# Mutating a minibinder against an AbiEi antitoxin domain protein

The target was a bacterial AbiEi antitoxin C-terminal domain-containing protein.

Target sequence (possibly a single domain): MAPTTTEQVLDLVEKAGVFRPRELDSYGIPREYLVRLCRKGLVRRVARGLYTFVDSDVSEHLSLAEASKKIPHGVICLLSALRFYGLTTQAPFEVWVAVDVKARKPRSDGLPLRIVRFSGAALRSGVEDQLIQGVKVRVYSPAKTVADCFKYRNKTGLDVALEALRECWRERRCTMDDLWRYAKICRVSNVMRPYLESLP

Starting binder: MSKEQKEFFEMLENYLYARIQFRKKMKELEKKGDEKKLKELYSLFLSLREYFAKGKYKEFMKVYKKFLKFVKQ

Structure prediction before any mutation:
């Protein structure tokens, strides 16, 4: 292959979070070689027909980067945001993404997505930008994520919301003012009050 | 497979492995606050990246062996 092939493969490795097997065909990389790379732990299958080049700790965040590529106005939320911040023992299979209640339904091309719909201040508040493998990923702040987890406690569990609150407070990832502000925005002040007032 | 294809695949496999080891070592050294070793790690990895991009097999493999010794420290 020509010298430009090594440059093109480097671009793929560095810029694509997720790729399909046929993208390797254009670089002259046979399908049996993809199998070899998977066996060596250098590539990982993330869904049907979707692969990624393994990057140490970034492998836990690869789905976040792909979800952000597919849903550029979406915000990483709930279990996925908690996992990102290390505020849960849960390991979600699906990527939790918040979108506007009026947004078109995103198509998943094999990436397991869990879409939730927020509106107004509940959607816009507490959004932070993170950079993951060159992809801008929008994720709710720790305090906003805790409030969202209380809002969604019937889907994700009250125990998950409580663990997130305690860890966020213990590790000083949030302030009491922020917790009350987002509790009001998410309309969970009454639910959160006894737990907020009991923090050490 | 031609000699050129074998060399390309070897560089690719080694670069992908080096990328994983680079990320692991970078996090380790950042936790320690070892700025001198971080600069050395970055220099070694950028050299690997440059030689891979240029298809310079002999130079790539020479730096790769040095990189492996560094990350195993």

Every structure and outcome here reflects a computational model's view of the interface, and none was measured in a lab.

## Candidate 1: K24P and K27R

Both mutations fell in helix 1 of the starting binder, the initial reference. K24 had no consistent target contact, while K27 formed a salt bridge with target D57. In this model, the pair appeared to leave the binder no better or worse at binding, so the reference stayed.

The pose shifted, and neither new residue held a contact. The K27 salt bridge was probably dispensable.

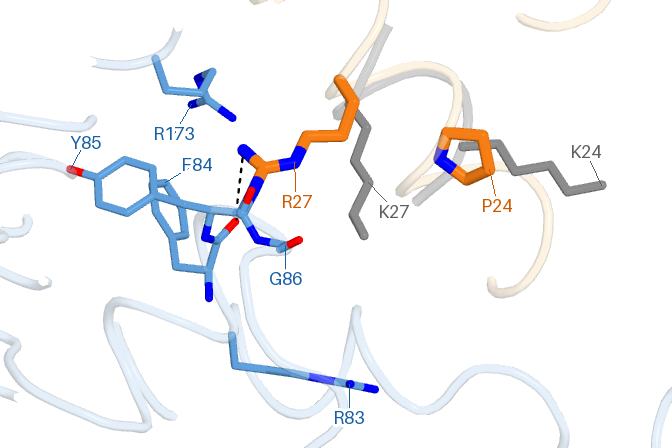
K27R and K24P near target R83, F84 and Y85, with the old binder laid onto the new pose (old side chains gray, new ones orange, target residues blue). Only one of the repeated predictions is pictured each time, with dashes for its possible hydrogen bonds; the description keeps to bonds found in a majority of the models.

## Candidate 2: L12I, R23E and F52S

In helix 1, L12 grazed target V9, I29 and Y33, and R23 paired with target D55. In helix 2, F52 lay against target L10. With these mutations, predicted binding went down, and they were dropped.

In a shifted pose, I12 met target T6 and V9, and E23 hydrogen-bonded to target S56. S52 kept a backbone hydrogen bond to target T6 but no longer covered L10. Losing that cover and the salt bridge may have outweighed the gains.

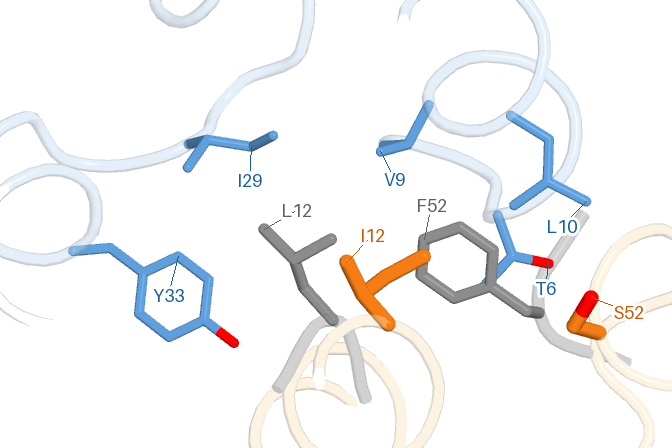
L12I and F52S with target T6, V9, L10, I29 and Y33.

## Candidate 3: L12Y, R23K and R49K

This enlarged the lightly engaged L12 and replaced the arginines that bridged to target D55 (R23) and E14 (R49). The candidate was predicted to rank far below the reference as a binder.

The model could not place it reliably, so there were no contacts to interpret. Tyrosine may have been too bulky, or lysine may have lacked arginine's reach despite sharing its charge.

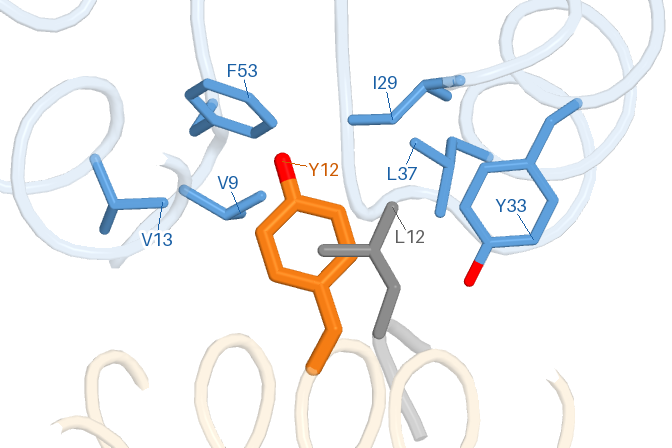
L12Y among target V9, V13, I29 and Y33.

## Candidate 4: E13D, R23L and A53N

E13 in helix 1 hydrogen-bonded to target Y33 and formed salt bridges with target R36 and K40. R23 paired with target D55, and A53 made a backbone hydrogen bond to target T6. In this model, the mutations left the binder much worse at binding.

No dependable pose emerged. Leucine cannot form a salt bridge, and asparagine might have crowded target T6, but the effects could not be separated.

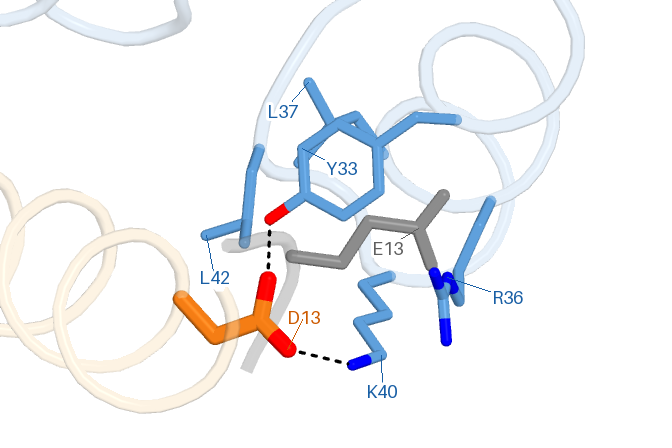
E13D beside target Y33, R36 and K40.

## Candidate 5: R49M and K54P

In helix 2, R49 rested on target L10 and paired with target E14, while K54 only brushed target T6. When both were mutated, expected binding fell sharply.

The binder's position became uncertain. Methionine removes the charge, and proline can distort a helix, here right beside the backbone bonds to target T6. Either could have been responsible.

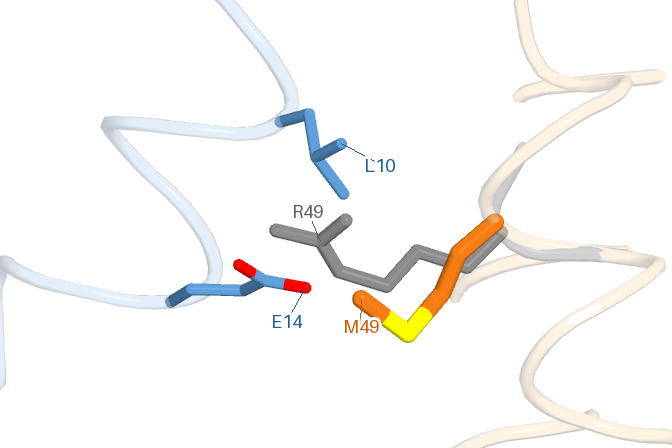
R49M with target L10 and E14, the variant laid onto the earlier design's pose.

## Candidate 6: F8Q, E13D and R19K

Along helix 1, F8 covered target T6, V9 and I29, E13 engaged target Y33, R36, K40 and L42, and R19 touched target V13 and paired with D55. The candidate was predicted to rank alongside the reference and was not kept.

The pose moved, leaving Q8 on target T6 alone. D13 retained target Y33 and K40, and K19 bridged to target E14. New packing by binder L12 and Y15 may have offset the losses. Since E13D was tolerated here, it probably did not explain candidate 4 by itself.

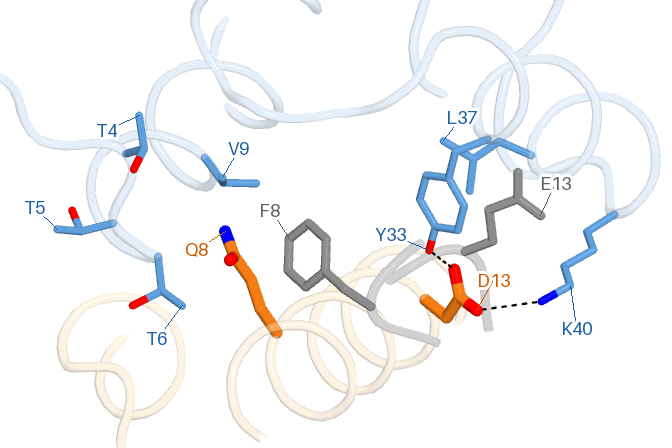
E13D and F8Q with target T6, V9, Y33 and K40.

## Candidate 7: E13F, R19H and F52H

These replaced E13, the partner of target R36 and K40, along with R19 at target D55 and F52 on target L10. In this model, the binder appeared far worse at binding.

The prediction gave no trustworthy arrangement. Putting an uncharged ring beside basic target residues was a plausible cause, though the histidines could have contributed.

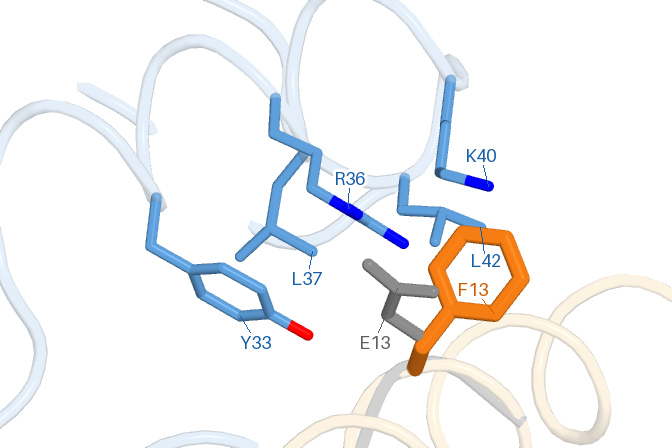
E13F near target Y33, R36 and K40, the variant laid onto the earlier design's pose.

## Candidate 8: F9M, Y17E and F22Y

In helix 1, F9 sat against target I29, P30 and Y33, Y17 touched target L42, and F22 had no lasting contact. With these mutations, predicted binding went up, and this became the reference.

M9 kept target P30 and Y33, while E17 only skimmed target L42. Y22 reached target V58 and hydrogen-bonded to Q133, and the shifted pose let R23 also bridge to target D57. The added hydroxyl may have helped anchor this region, although no mutation was tested alone.

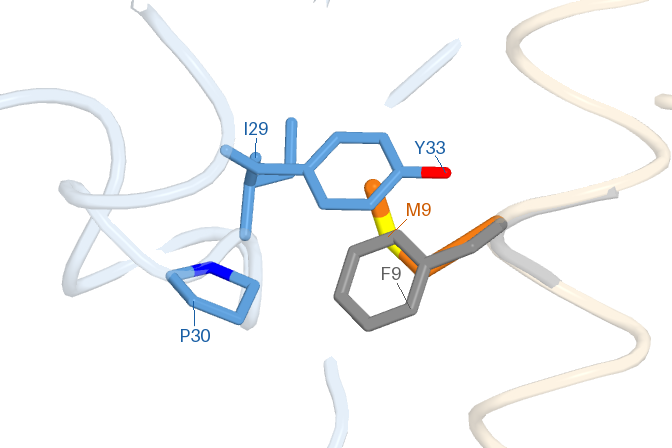
F9M at target I29, P30 and Y33, with the old binder laid onto the new pose.

## Candidate 9: L12V and E35L

In the new reference, L12 packed against target I29, and E35 in helix 2 had no regular partner. The mutated binder was expected to rank below the reference and was set aside.

V12 hardly reached target V9 and I29, and L35 made no stable contact. Binder Y15 also lost its hydrogen bond to target E14. Valine was possibly too short for this hydrophobic patch, and like the isoleucine in candidate 2, it favors helices less than leucine does.

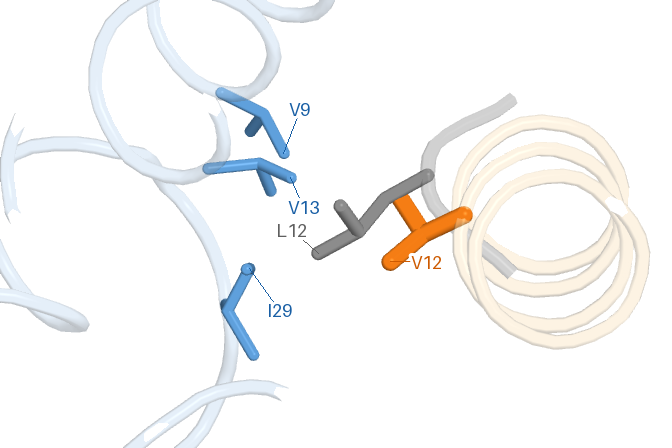
L12V with target V9, V13 and I29.

## Candidate 10: R23Y and M26N

R23 formed salt bridges with target D55 and D57, and M26, a turn further along helix 1, leaned on target Q133. In this model, mutating both left the binder worse at binding.

Y23 held only target V58, and N26 scarcely met target Q133. The acidic patch probably preferred a positive charge, and asparagine seemed too short to replace methionine.

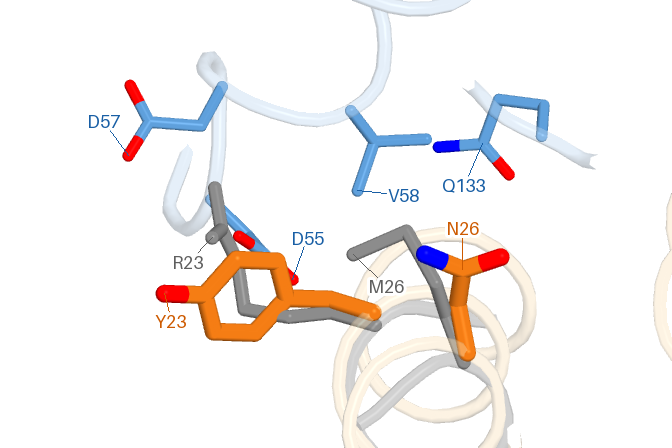
R23Y and M26N with target D55, D57, V58 and Q133.

## Candidate 11: F8Y and M9L

F8 contacted target T6, V9 and I29, and M9 contacted target P30 and Y33. After both swaps, computed binding stayed put, as did the reference.

Y8 hydrogen-bonded to the backbone of target Y27, and L9 added packing on target I29. Meanwhile, binder R19 lost contacts at target D55 and S56, so gains in one region may have been cancelled in another.

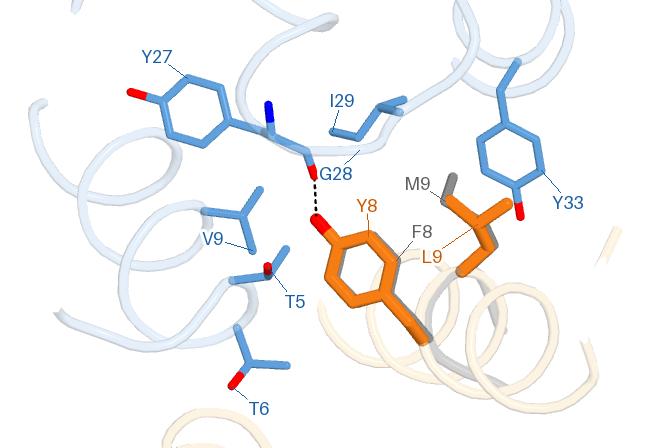
F8Y and M9L with target T6, V9, Y27, I29 and Y33.

## Candidate 12: E13R, R19I and A53L

E13 paired with target R36 and K40, R19 hydrogen-bonded to the backbone of target V13, V54 and D55, and A53 bonded to target T6. The prediction put this candidate far below the reference as a binder.

It had no reliable placement. R13 would likely repel the basic target residues, and isoleucine's side chain cannot donate hydrogen bonds. The part played by A53L was unclear.

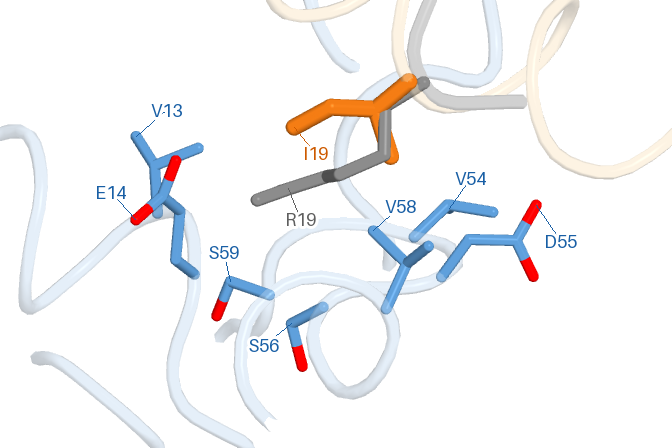
R19I near target V13, V54, D55, S56 and V58.

## Candidate 13: M26N, E35Y and K39Y

M26 rested on target Q133. In helix 2, E35 had no steady partner and K39 grazed target G134. In this model, the mutations appeared to weaken binding.

Y35 reached target L131, and Y39 touched target V135 and hydrogen-bonded to K69. However, N26 nearly lost target Q133, and binder R19 no longer packed against target D55, S56 or V58. Those losses may have dominated. M26N had also featured in candidate 10, which made it a suspect without isolating it.

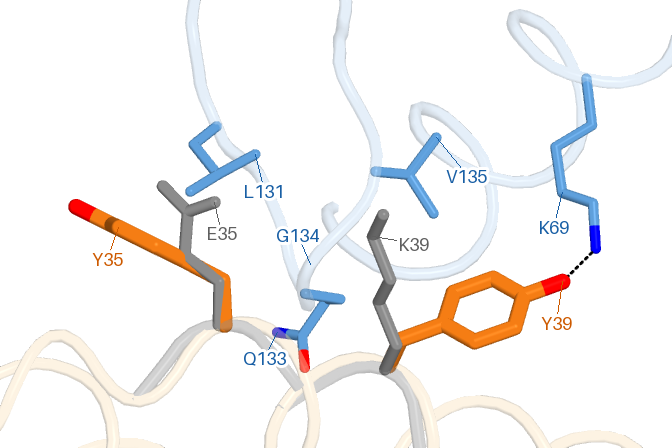
K39Y and E35Y with target K69, L131, G134 and V135.

## Candidate 14: L16D and R49H

L16 in helix 1 nestled among target V13, L42 and F53, and R49 paired with target E14. With both replaced, predicted binding dropped steeply.

The model found no convincing complex. Burying aspartate among hydrophobic residues was probably costly, and the shorter, mostly neutral histidine was unlikely to preserve the salt bridge.

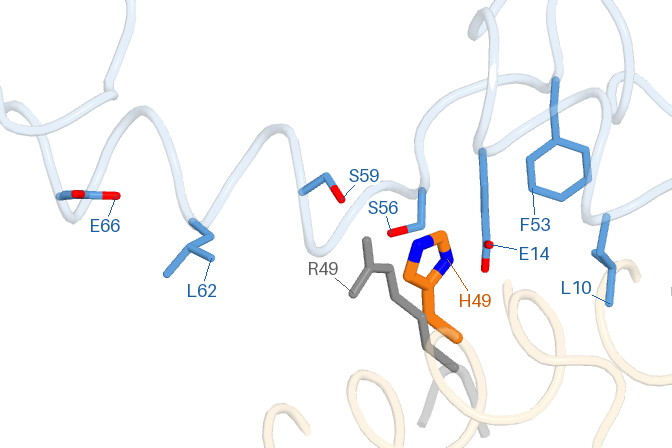
R49H with target L10, E14, F53 and S59.

## Candidate 15: L12P, E13G and K39R

L12 touched target I29, E13 held target Y33, R36 and K40, and K39 just reached target G134. This binder was expected to rank far below the reference.

Its pose was too uncertain to read. Adjacent proline and glycine likely destabilized helix 1, besides removing the E13 salt bridges.

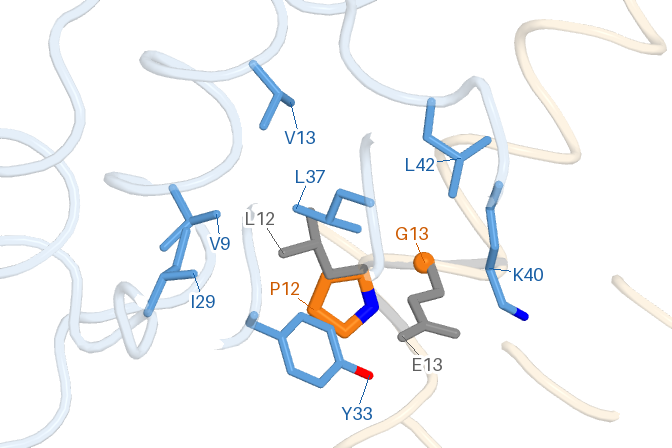
E13G and L12P near target I29, Y33 and K40, the variant laid onto the earlier design's pose.

## Candidate 16: M9I, Y22F and V71I

M9 lay on target P30 and Y33, Y22 engaged target V58 and Q133, and V71 in helix 3 had no persistent contact. In this model, the mutations left the binder much worse at binding.

I9 kept only target Y33, F22 kept only target V58, and I71 stayed uninvolved. Binder R19 lost contacts too. This fitted a role for the Y22 hydroxyl, though branched isoleucine at position 9 could also have mattered.

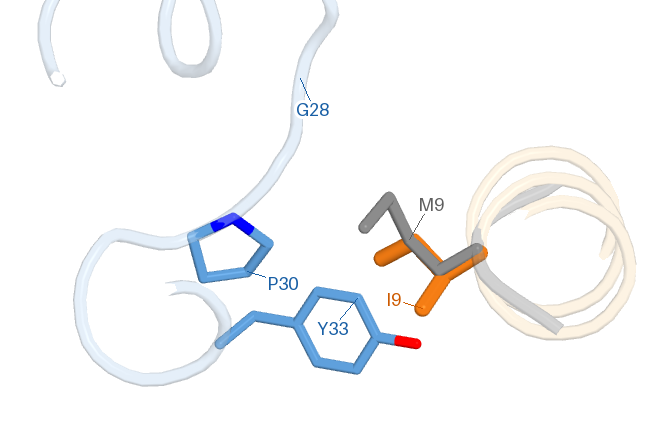
M9I at target G28, P30 and Y33, with the old binder laid onto the new pose.

## Candidate 17: L38F, Y42I and F45L

In helix 2, L38 brushed target Q133 and G134, and F45 met target L62. Y42 covered target L62 and A65 and hydrogen-bonded to the E66 backbone. With these mutations, modelled binding went down.

F38 settled against target G134, while I42 and L45 touched only target L62. Losing tyrosine's reach and hydrogen bond seemed the likeliest cause.

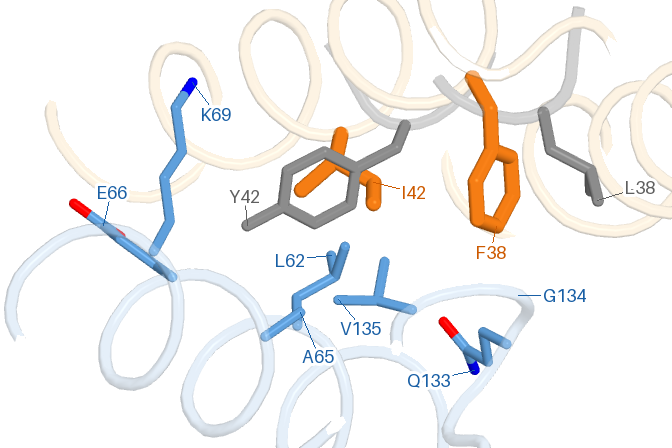
Y42I and L38F with target L62, A65, E66 and G134.

## Candidate 18: R19H and L46M

R19 bonded to the backbone of target V13, V54 and D55 and packed against target D55, S56 and V58. L46 in helix 2 barely reached target E66. The candidate was predicted to rank above the reference as a binder, and replaced it.

H19 kept that packing and traded the backbone bonds for a hydrogen bond to target S59. M46 lay against target L62 and E66. Both may have improved the fit along this target helix, outweighing the loss of hydrogen bonds from binder Y15 and Y22. R19H was therefore unlikely to be the sole problem in candidate 7.

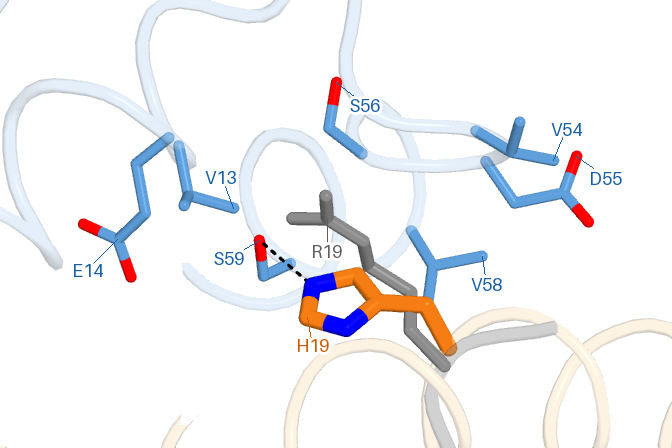
R19H with target D55, S56, V58 and S59.

## The resulting design

The best design was candidate 18, carrying F9M, Y17E, R19H, F22Y and L46M. It was predicted to bind far better than the start, with a confidently modelled interface.

Final sequence: MSKEQKEFMEMLENYLEAHIQYRKKMKELEKKGDEKKLKELYSLFMSLREYFAKGKYKEFMKVYKKFLKFVKQ

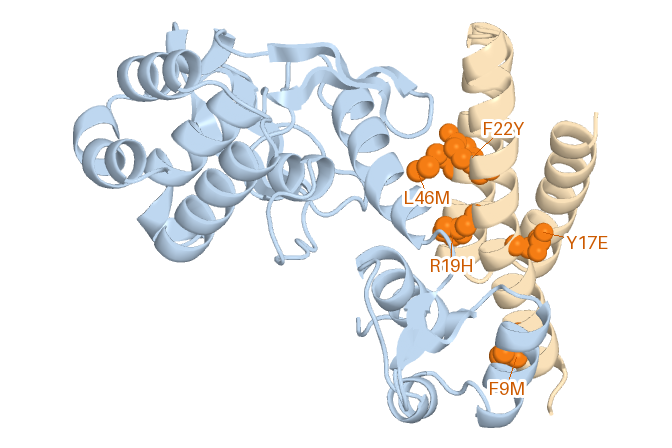
The whole final complex, with the target pale blue, the binder pale orange and side chains that differ from the start as orange spheres.

## What this target wants from a binder

The predictions favored a hydrophobic face of binder F8, M9, L12, L16 and F52 over the target surface around V9, L10, V13, I29, Y33 and F53. Positions 8 and 9 allowed some variety, while every candidate that replaced L12, L16 or F52 fared worse.

Around that face, they favored complementary charges: an acid at binder position 13 for target R36 and K40, and arginines at 23 for target D55 and D57 and at 49 for target E14.

Both predicted improvements added contacts along the target helix containing V58 and L62. There the best design used histidine at binder position 19, hydrogen-bonding tyrosines at 22 and 42, and hydrophobic F45 and M46, with Y22 and M26 also reaching the target's Q133 loop.

Because mutations always came in groups, these preferences remain inferences. The predictions argued against removing the complementary charges, burying an acid at binder position 16, putting helix breakers at 12 and 13, or shortening side chains that only just reached the target. Extra contacts at the edge brought no predicted gain when they came with lost packing around target D55 and S56.